# Interface edits in a minibinder against a CobQ/CobB/MinD/ParA domain protein

The binder covers a surface of helices, strands and loops, where hydrophobic side chains lie beside charged ones, on the CobQ/CobB/MinD/ParA nucleotide binding domain-containing protein of *Deinococcus peraridilitoris*. All structures and binding effects are computed, and none has been tested experimentally.

Target: MCHNELMVISLTSKKGGCGKTTSAIHLSALLARHGKTLLIDMDDAKHSISWKARGGEQLPFTVTDYGGSLRLARSHEHFVIDQKGGLTGDGIIDAYNDADVLVVPAIVEMMTLESMLQTADAIKTVDPTLAKLRALFVQTTPHNKRLVEEARREIEELGVKTIRQTVRHTEDFKHAVNSGKLASNMGKYGRLGWYDYERVFDELRLAAPAGAL

Starting minibinder, 93 residues: MSDLEKIDKLVDKIVELMEKGKKKEAIAYFLKSLSTIKDAEELIELLQRVIDKEEEVEFKQYEYALSSLVINILRLLREFEKEEEEKEKKEKK

Modelled complex:
Amino acid sequence: MCHNELMVISLTSKKGGCGKTTSAIHLSALLARHGKTLLIDMDDAKHSISWKARGGEQLPFTVTDYGGSLRLARSHEHFVIDQKGGLTGDGIIDAYNDADVLVVPAIVEMMTLESMLQTADAIKTVDPTLAKLRALFVQTTPHNKRLVEEARREIEELGVKTIRQTVRHTEDFKHAVNSGKLASNMGKYGRLGWYDYERVFDELRLAAPAGAL
Amino acid sequence: MSDLEKIDKLVDKIVELMEKGKKKEAIAYFLKSLSTIKDAEELIELLQRVIDKEEEVEFKQYEYALSSLVINILRLLREFEKEEEEKEKKEKK
């Protein structure tokens, strides 16, 4: 019964408040369409655990804060890892090596090229091509669009690939957090934010090694 | 020697190496041990006991290392399951 290849999406960021948990939750829901999915919440704040507690069965995936249960992991086909915030050196390398795609969400007004360079430099010690690394711009607006595209060019000049699709800013992501639901359940703007994540997910599938989904 | 006794000895050796800080050697020994285990349930039991023993020796500050270990072990288990399916197809033809 080995229909699906194992898919592992890992998320990391240097700073809190950069949409890491929102991305982890929504990508887990999208990955769950392809098989049983486990979201492993390694972040000290445990925001994914809390989100699942509020949403229960309405979130179509399992959430754990313990990554050491092989029995739990074996009962699932795919994984999303919401990494500990502020990972450095060896932690970033482990996250990169373990994942099919390592996603770095960023809000352009909060991002620095230095922090992205530090992440890229750590990964280059094991993979100079950065083939599995993707930067994802979140909380985009019509007013910061030019700044996003400027930052994209700068990041790509460092050799870091970016996800072309961005995730828009909408208050419906806050409503989703507060209710424990997905943005798709929150109304028009929430559905638009969900469609952004669908396109992000499509790009992540193409970035993953052959045989993963 | 029984399969359970074999697993116990493998776990003890792996834990001894991990307690001495020889993680790479423990992983190498573990991978070598996979060739002596013919049943997926035995393999899963061995792997979970090794993970449990790592917690006992206070590697808790390395939680990301635990998730990394589980993911890598799971990839190996999927490869063994894939090879077993290919053997069954050949035997039926």
């Amino acid at each position: 019964m080995c229909h699906n290849e194992l898919m592992v999406i890992s998320l990391t960021s240097k700073k809190g408040g950069c949409g890491k948990t929102t991305s982890a939750i929504h990508l887990s829901a999208l990955l769950a369409r392809h098989g049983k999915t486990l979201l492993i919440d390694m972040d000290d704040a445990k925001h994914s655990i809390s989100w699942k507690a509020r949403g229960g069965e309405q979130l179509p995936f399992t959430v754990t804060d313990y990554g050491g249960s092989l029995r739990l992991a074996r009962s699932h086909e795919h994984f999303v890892i919401d990494q500990k915030g502020g990972l450095t050196g060896d932690g970033i390398i482990d996250a990169y090596n373990d994942a099919d795609v390592l996603v770095v969400p960023a809000i352009v007004e909060m991002m620095t090229l230095e922090s992205m360079l530090q992440t890229a430099d750590a990964i280059k010690t094991v993979d100079p091509t950065l083939a599995k690394l993707r930067a994802l711009f979140v909380q985009t607006t019509p007013h910061n669009k030019r700044l996003v595209e400027e930052a994209r060019r700068e990041i790509e000049e460092l050799g870091v690939k970016t996800i072309r699709q961005t995730v828009r800013h909408t208050e419906d992501f806050k409503h989703a957090v507060n209710s424990g639901k997905l943005a798709s359940n929150m109304g028009k703007y929430g559905r638009l934010g969900w469609y952004d994540y669908e396109r992000v997910f499509d790009e992540l599938r193409l970035a993953a090694p052959a045989g993963a989904l | 020697m029984s399969d359970l006794e074999k697993i116990d000895k493998l776990v003890d050796k792996i834990v001894e190496l991990m307690e001495k800080g020889k993680k790479k050697e423990a992983i190498a020994y573990f991978l070598k041990s996979l060739s002596t285990i013919k049943d997926a349930e035995e393999l899963i039991e061995l792997l979970q006991r090794v993970i449990d023993k790592e917690e006992e020796v206070e590697f808790k500050q390395y939680e990301y290392a635990l998730s990394s270990l589980v993911i890598n072990i799971l990839r190996l288990l999927r490869e063994f399951e894939k090879e077993e399916e290919e053997k069954e197809k050949k035997e039926k033809k």

Each mutant derives from, and is compared with, the incumbent, the best design so far. Edited positions always belong to the binder.

## R to Y at position 75

This edit is predicted to impair binding. In helix 4, R75 rests against target L6, hydrogen-bonds to the D98 backbone and forms a salt bridge with D100. The mutant cannot be placed reliably, perhaps because tyrosine lacks the charge for that bridge.

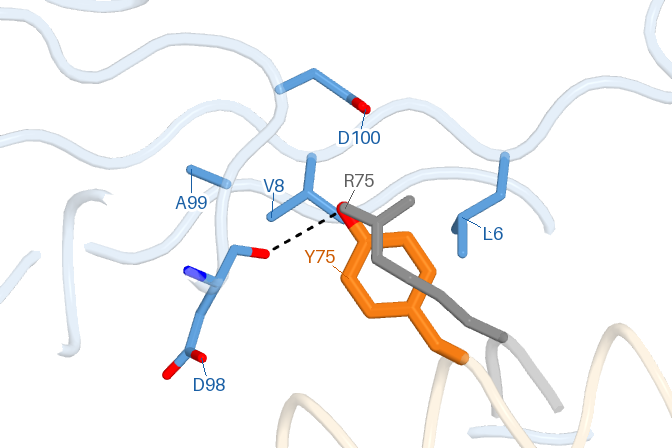
R to Y at position 75 near target L6, D98 and D100, with the old side chain gray, the new orange and target residues blue. The close-ups each come from a single predicted structure, whose polar contacts are dashed; the text goes by what most predictions agree on, which may be fewer bonds.

## S to P at position 67

The mutant comes out ahead in the prediction and becomes the incumbent. In helix 4, serine touches target G67, whereas proline also reaches M42 and I81. Its nonpolar ring probably suits these hydrophobic neighbors.

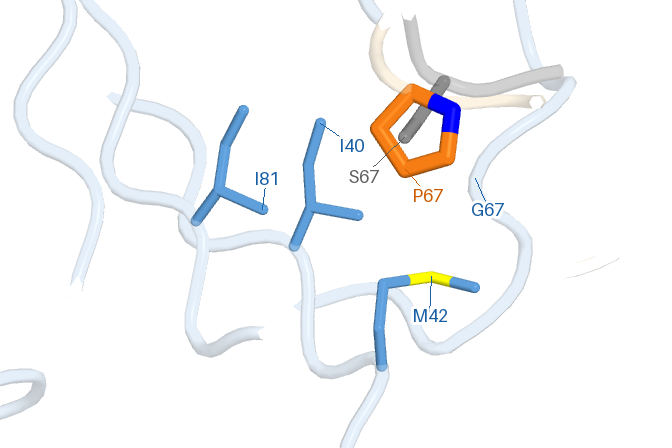
S to P at position 67, beside target M42, G67 and I81.

## Q to F at position 48, I to L at 51, S to A at 68

Together these edits are expected to reduce affinity. In helix 3, Q48 hydrogen-bonds to the backbone of target G68, L70 and R71, and I51 touches G68. Binder S68 bonds to target D98. Phenylalanine and alanine cannot make these side-chain bonds, which may explain why no dependable complex emerges.

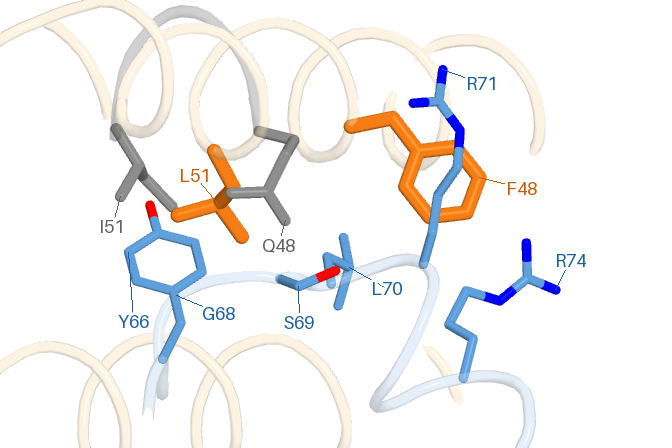
Q to F at position 48 and I to L at 51, near target G68, L70 and R71.

## S to T at position 68, V to T at 70

Predicted binding is essentially unchanged, so the incumbent stays. In helix 4, T68 retains the hydrogen bond to target D98, while T70 keeps contact with target L70 and trades G68 packing for a bond to the G67 backbone. Binder K82 loses its salt bridge to target E5, possibly offsetting any gain.

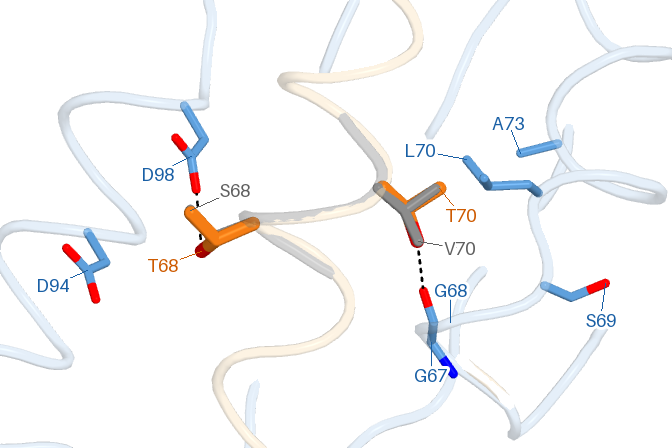
S to T at position 68 and V to T at 70, with target G67, L70 and D98.

## F to P at position 59, V to T at 70

This pair is predicted to improve binding and is kept. Neither residue at 59, in helix 4, steadily contacts the target. T70 again bonds to the target G67 backbone, and binder I51 and L66 gain contacts with target L70 and Y66, respectively. Proline may act indirectly, but neither edit is isolated.

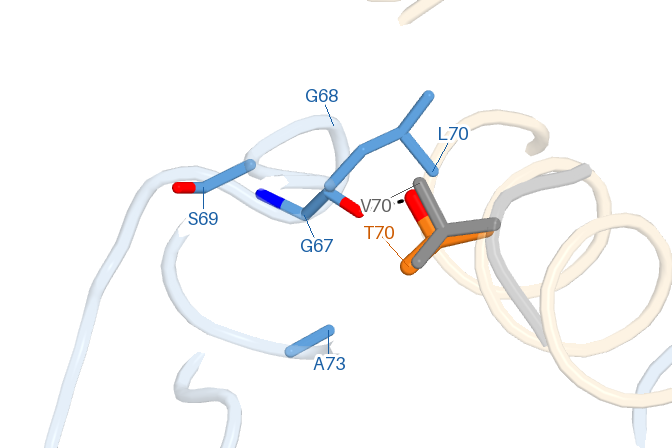
V to T at position 70, near target G67 and L70.

## E to Q at position 54, L to M at 74

The mutant is superior by the score, and both edits carry forward. Position 54, in helix 3, has no stable contact before or after. M74, in helix 4, meets target A73, R74 and F79 as leucine does, and binder I71 gains target I81. Flexible methionine may fit better, though the contacts leave the cause unclear.

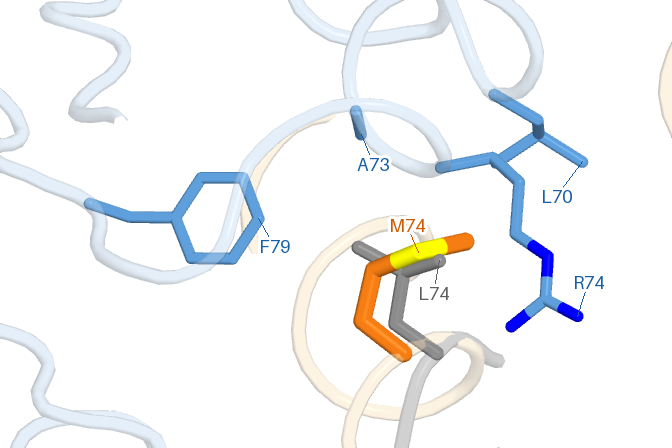
L to M at position 74, beside target A73, R74 and F79.

## R to F at position 78, E to R at 81

These helix 4 edits are predicted to diminish binding. F78 lies against target E5 and L6 but lacks arginine's bond to the N4 backbone, and charge reversal at 81 removes a salt bridge with target R74. The binder shifts, also losing bridges to target R71 and R74 from its E45 and E41.

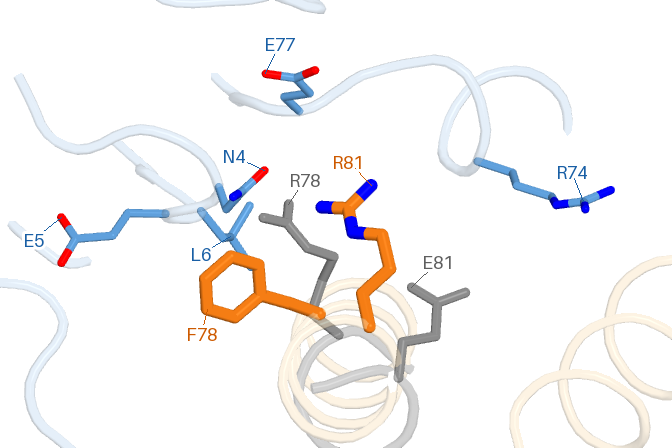
R to F at position 78 and E to R at 81, with target N4, L6 and R74.

## Y to Q at position 64, R to W at 75, E to Q at 81

This mutant falls behind in the prediction. Position 64, in helix 4, only grazes the target either way. W75 preserves contact with target L6 and the D98 backbone but cannot pair electrostatically with D100, and Q81 gives up the bridge to target R74. The binder moves, and lost charge pairs plausibly outweigh added packing.

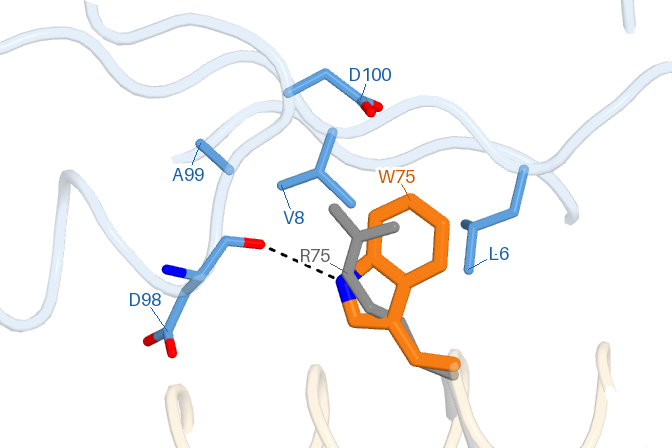
R to W at position 75, near target L6, V8 and D100.

## K to N at position 93

The prediction is about level, and the edit is not retained. Neither side chain at this terminal loop position steadily engages the target.

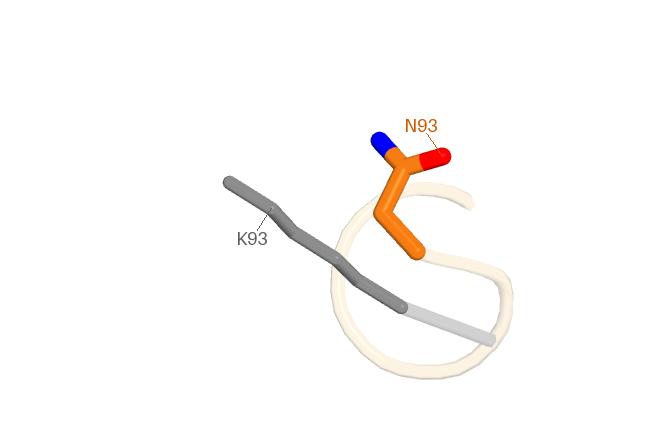
K to N at position 93, with no target residue close enough to draw.

## K to R at position 24, S to R at 68, E to Q at 81

The combination is expected to enhance affinity and becomes the incumbent. Position 24 in helix 2, previously without steady contact, now forms salt bridges with target D90 and D94. R68 replaces serine's hydrogen bond with bridges to target D94 and D98. Matching this acidic patch probably compensates for the bridges to target R71 and R74 that disappear with Q81 and a shift of the binder.

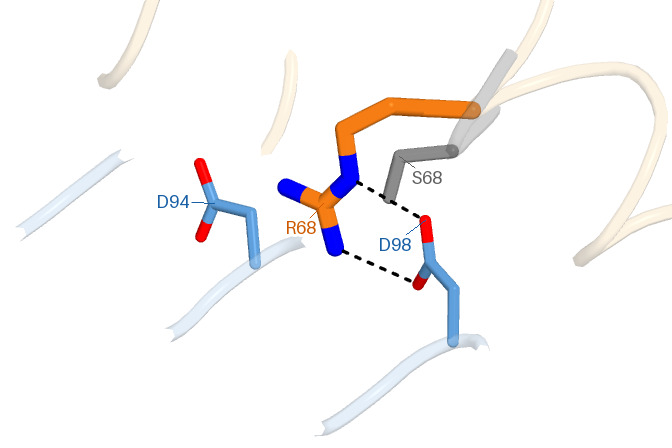
S to R at position 68, beside target D94 and D98.

## P to Y at position 59, R to N at 75

These edits are predicted to impair binding severely, and no reliable placement results. P59 only brushes target Y66, whereas R75 engages target L6, D98 and D100. Short, neutral asparagine is the likelier culprit, although losing proline may contribute.

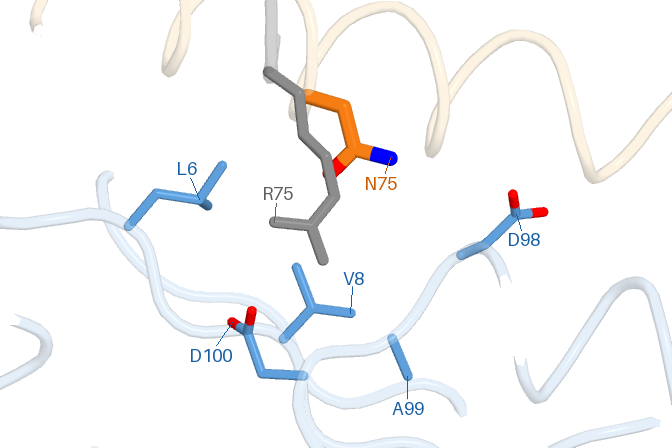
R to N at position 75, near target L6, D98 and D100.

## P to A at position 59, R to Q at 78

By the score, this mutant is far inferior. A59 has no steady contact. Q78 touches target E5 and L6 but loses arginine's bonds to the H76 and E77 backbone. Binder K60 and Y64 also lose hydrogen bonds, and either edit could be responsible.

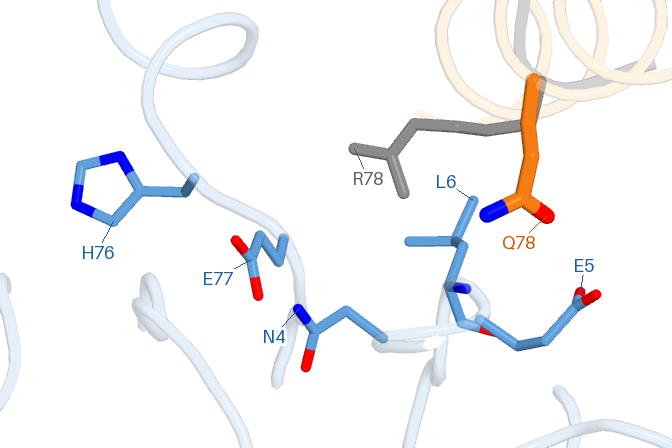
R to Q at position 78, with target E5, L6, H76 and E77.

## L to M at position 47

This edit is predicted to boost binding and is adopted. From helix 3, both side chains contact target L70 and R74. Methionine may conform better to them, but the unchanged partners offer no clear explanation.

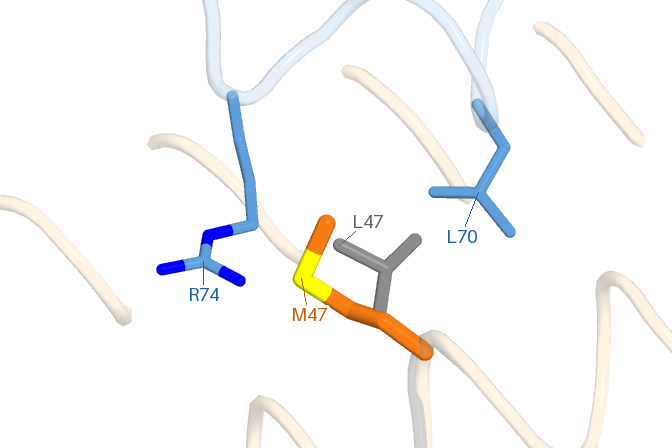
L to M at position 47, beside target L70 and R74.

## L to A at position 66, R to E at 78

The pair is expected to reduce affinity. In helix 4, A66 touches target Y66 in place of G67 and L70. E78 exchanges a backbone bond with target H76 for one with L6 and brings negative charge near target E5, which probably repels it.

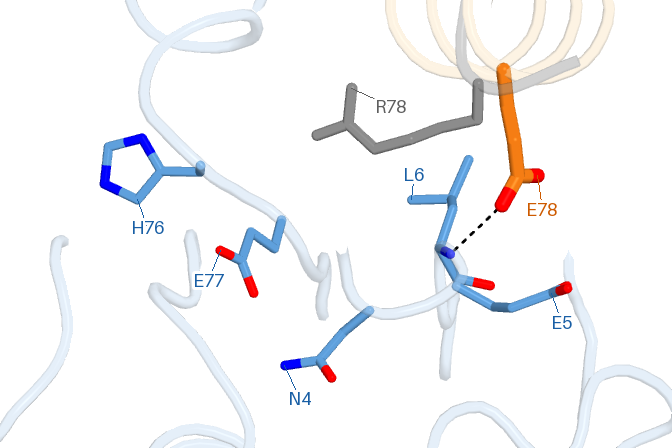
R to E at position 78, near target E5, L6 and H76.

## P to N at position 67, R to K at 75 and 78

The mutant comes out far behind in the prediction. N67 keeps target M42 but loses I40 and Y66. K75 forfeits the bridge to target D100 and approaches the like-charged target K132, while K78 bonds to the backbone of target N4 instead of H76. Positive charge alone may be insufficient, though the proline edit confounds this reading.

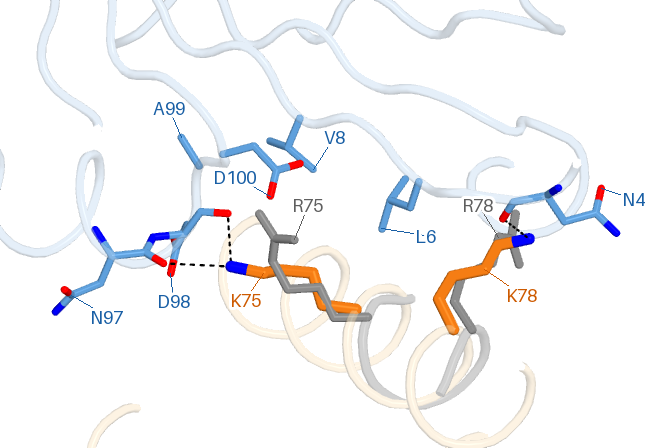
R to K at positions 75 and 78, with target N4, L6, D98 and D100.

## Y to D at position 64, L to F at 66, M to F at 74

These edits are predicted to diminish binding sharply. In the incumbent, Y64 hydrogen-bonds to target D94, L66 touches target G67 and L70, and M74 meets target A73, R74 and F79. The mutant yields no trustworthy complex, so repulsion from D94 and crowding by the new rings remain conjectures.

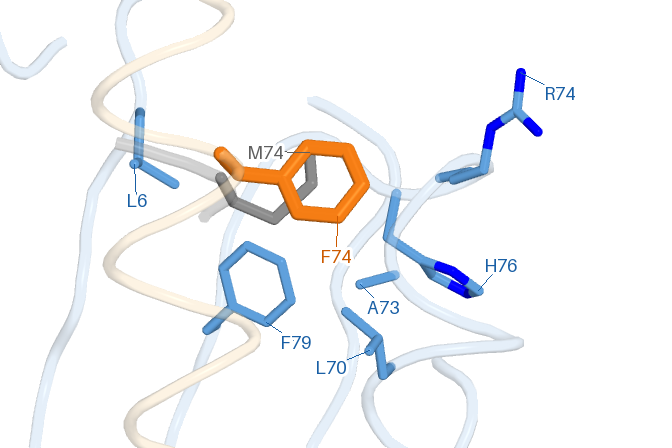
M to F at position 74, near target A73, R74 and F79.

## The final design and the target's preferences

The best design is the incumbent produced by L to M at position 47. It also carries R24, Q54, P59, P67, R68, T70, M74 and Q81. Its modeled interface is confident, and it comes out far ahead of the start in the prediction.

Final sequence: MSDLEKIDKLVDKIVELMEKGKKREAIAYFLKSLSTIKDAEELIELMQRVIDKQEEVEPKQYEYALPRLTINIMRLLREFQKEEEEKEKKEKK

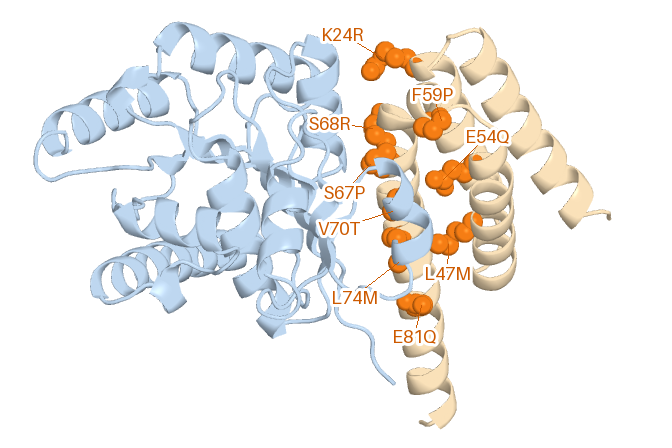
The final complex, with the target pale blue, the binder pale orange and side chains that differ from the start as orange spheres.

The predictions favor a hydrophobic center on binder helix 4: P67 against target I40, M42 and Y66, I71 against target V8, F79 and I81, and M74 against target A73 and F79. From helix 3, nonpolar M47, V50 and I51 cover target L70. Among the retained edits, only P67 and M47 are supported individually.

Around this center, the predictions favor arginine: at 24 and 68 for target D90, D94 and D98, at 75 for target D100, and at 78 for the target backbone at H76. Every mutant replacing R75 or R78 falls behind, although most carry other edits too. With that same caveat, the predictions argue against acidic side chains near target E5 or D94, and against phenylalanine at binder positions 48, 66 and 74.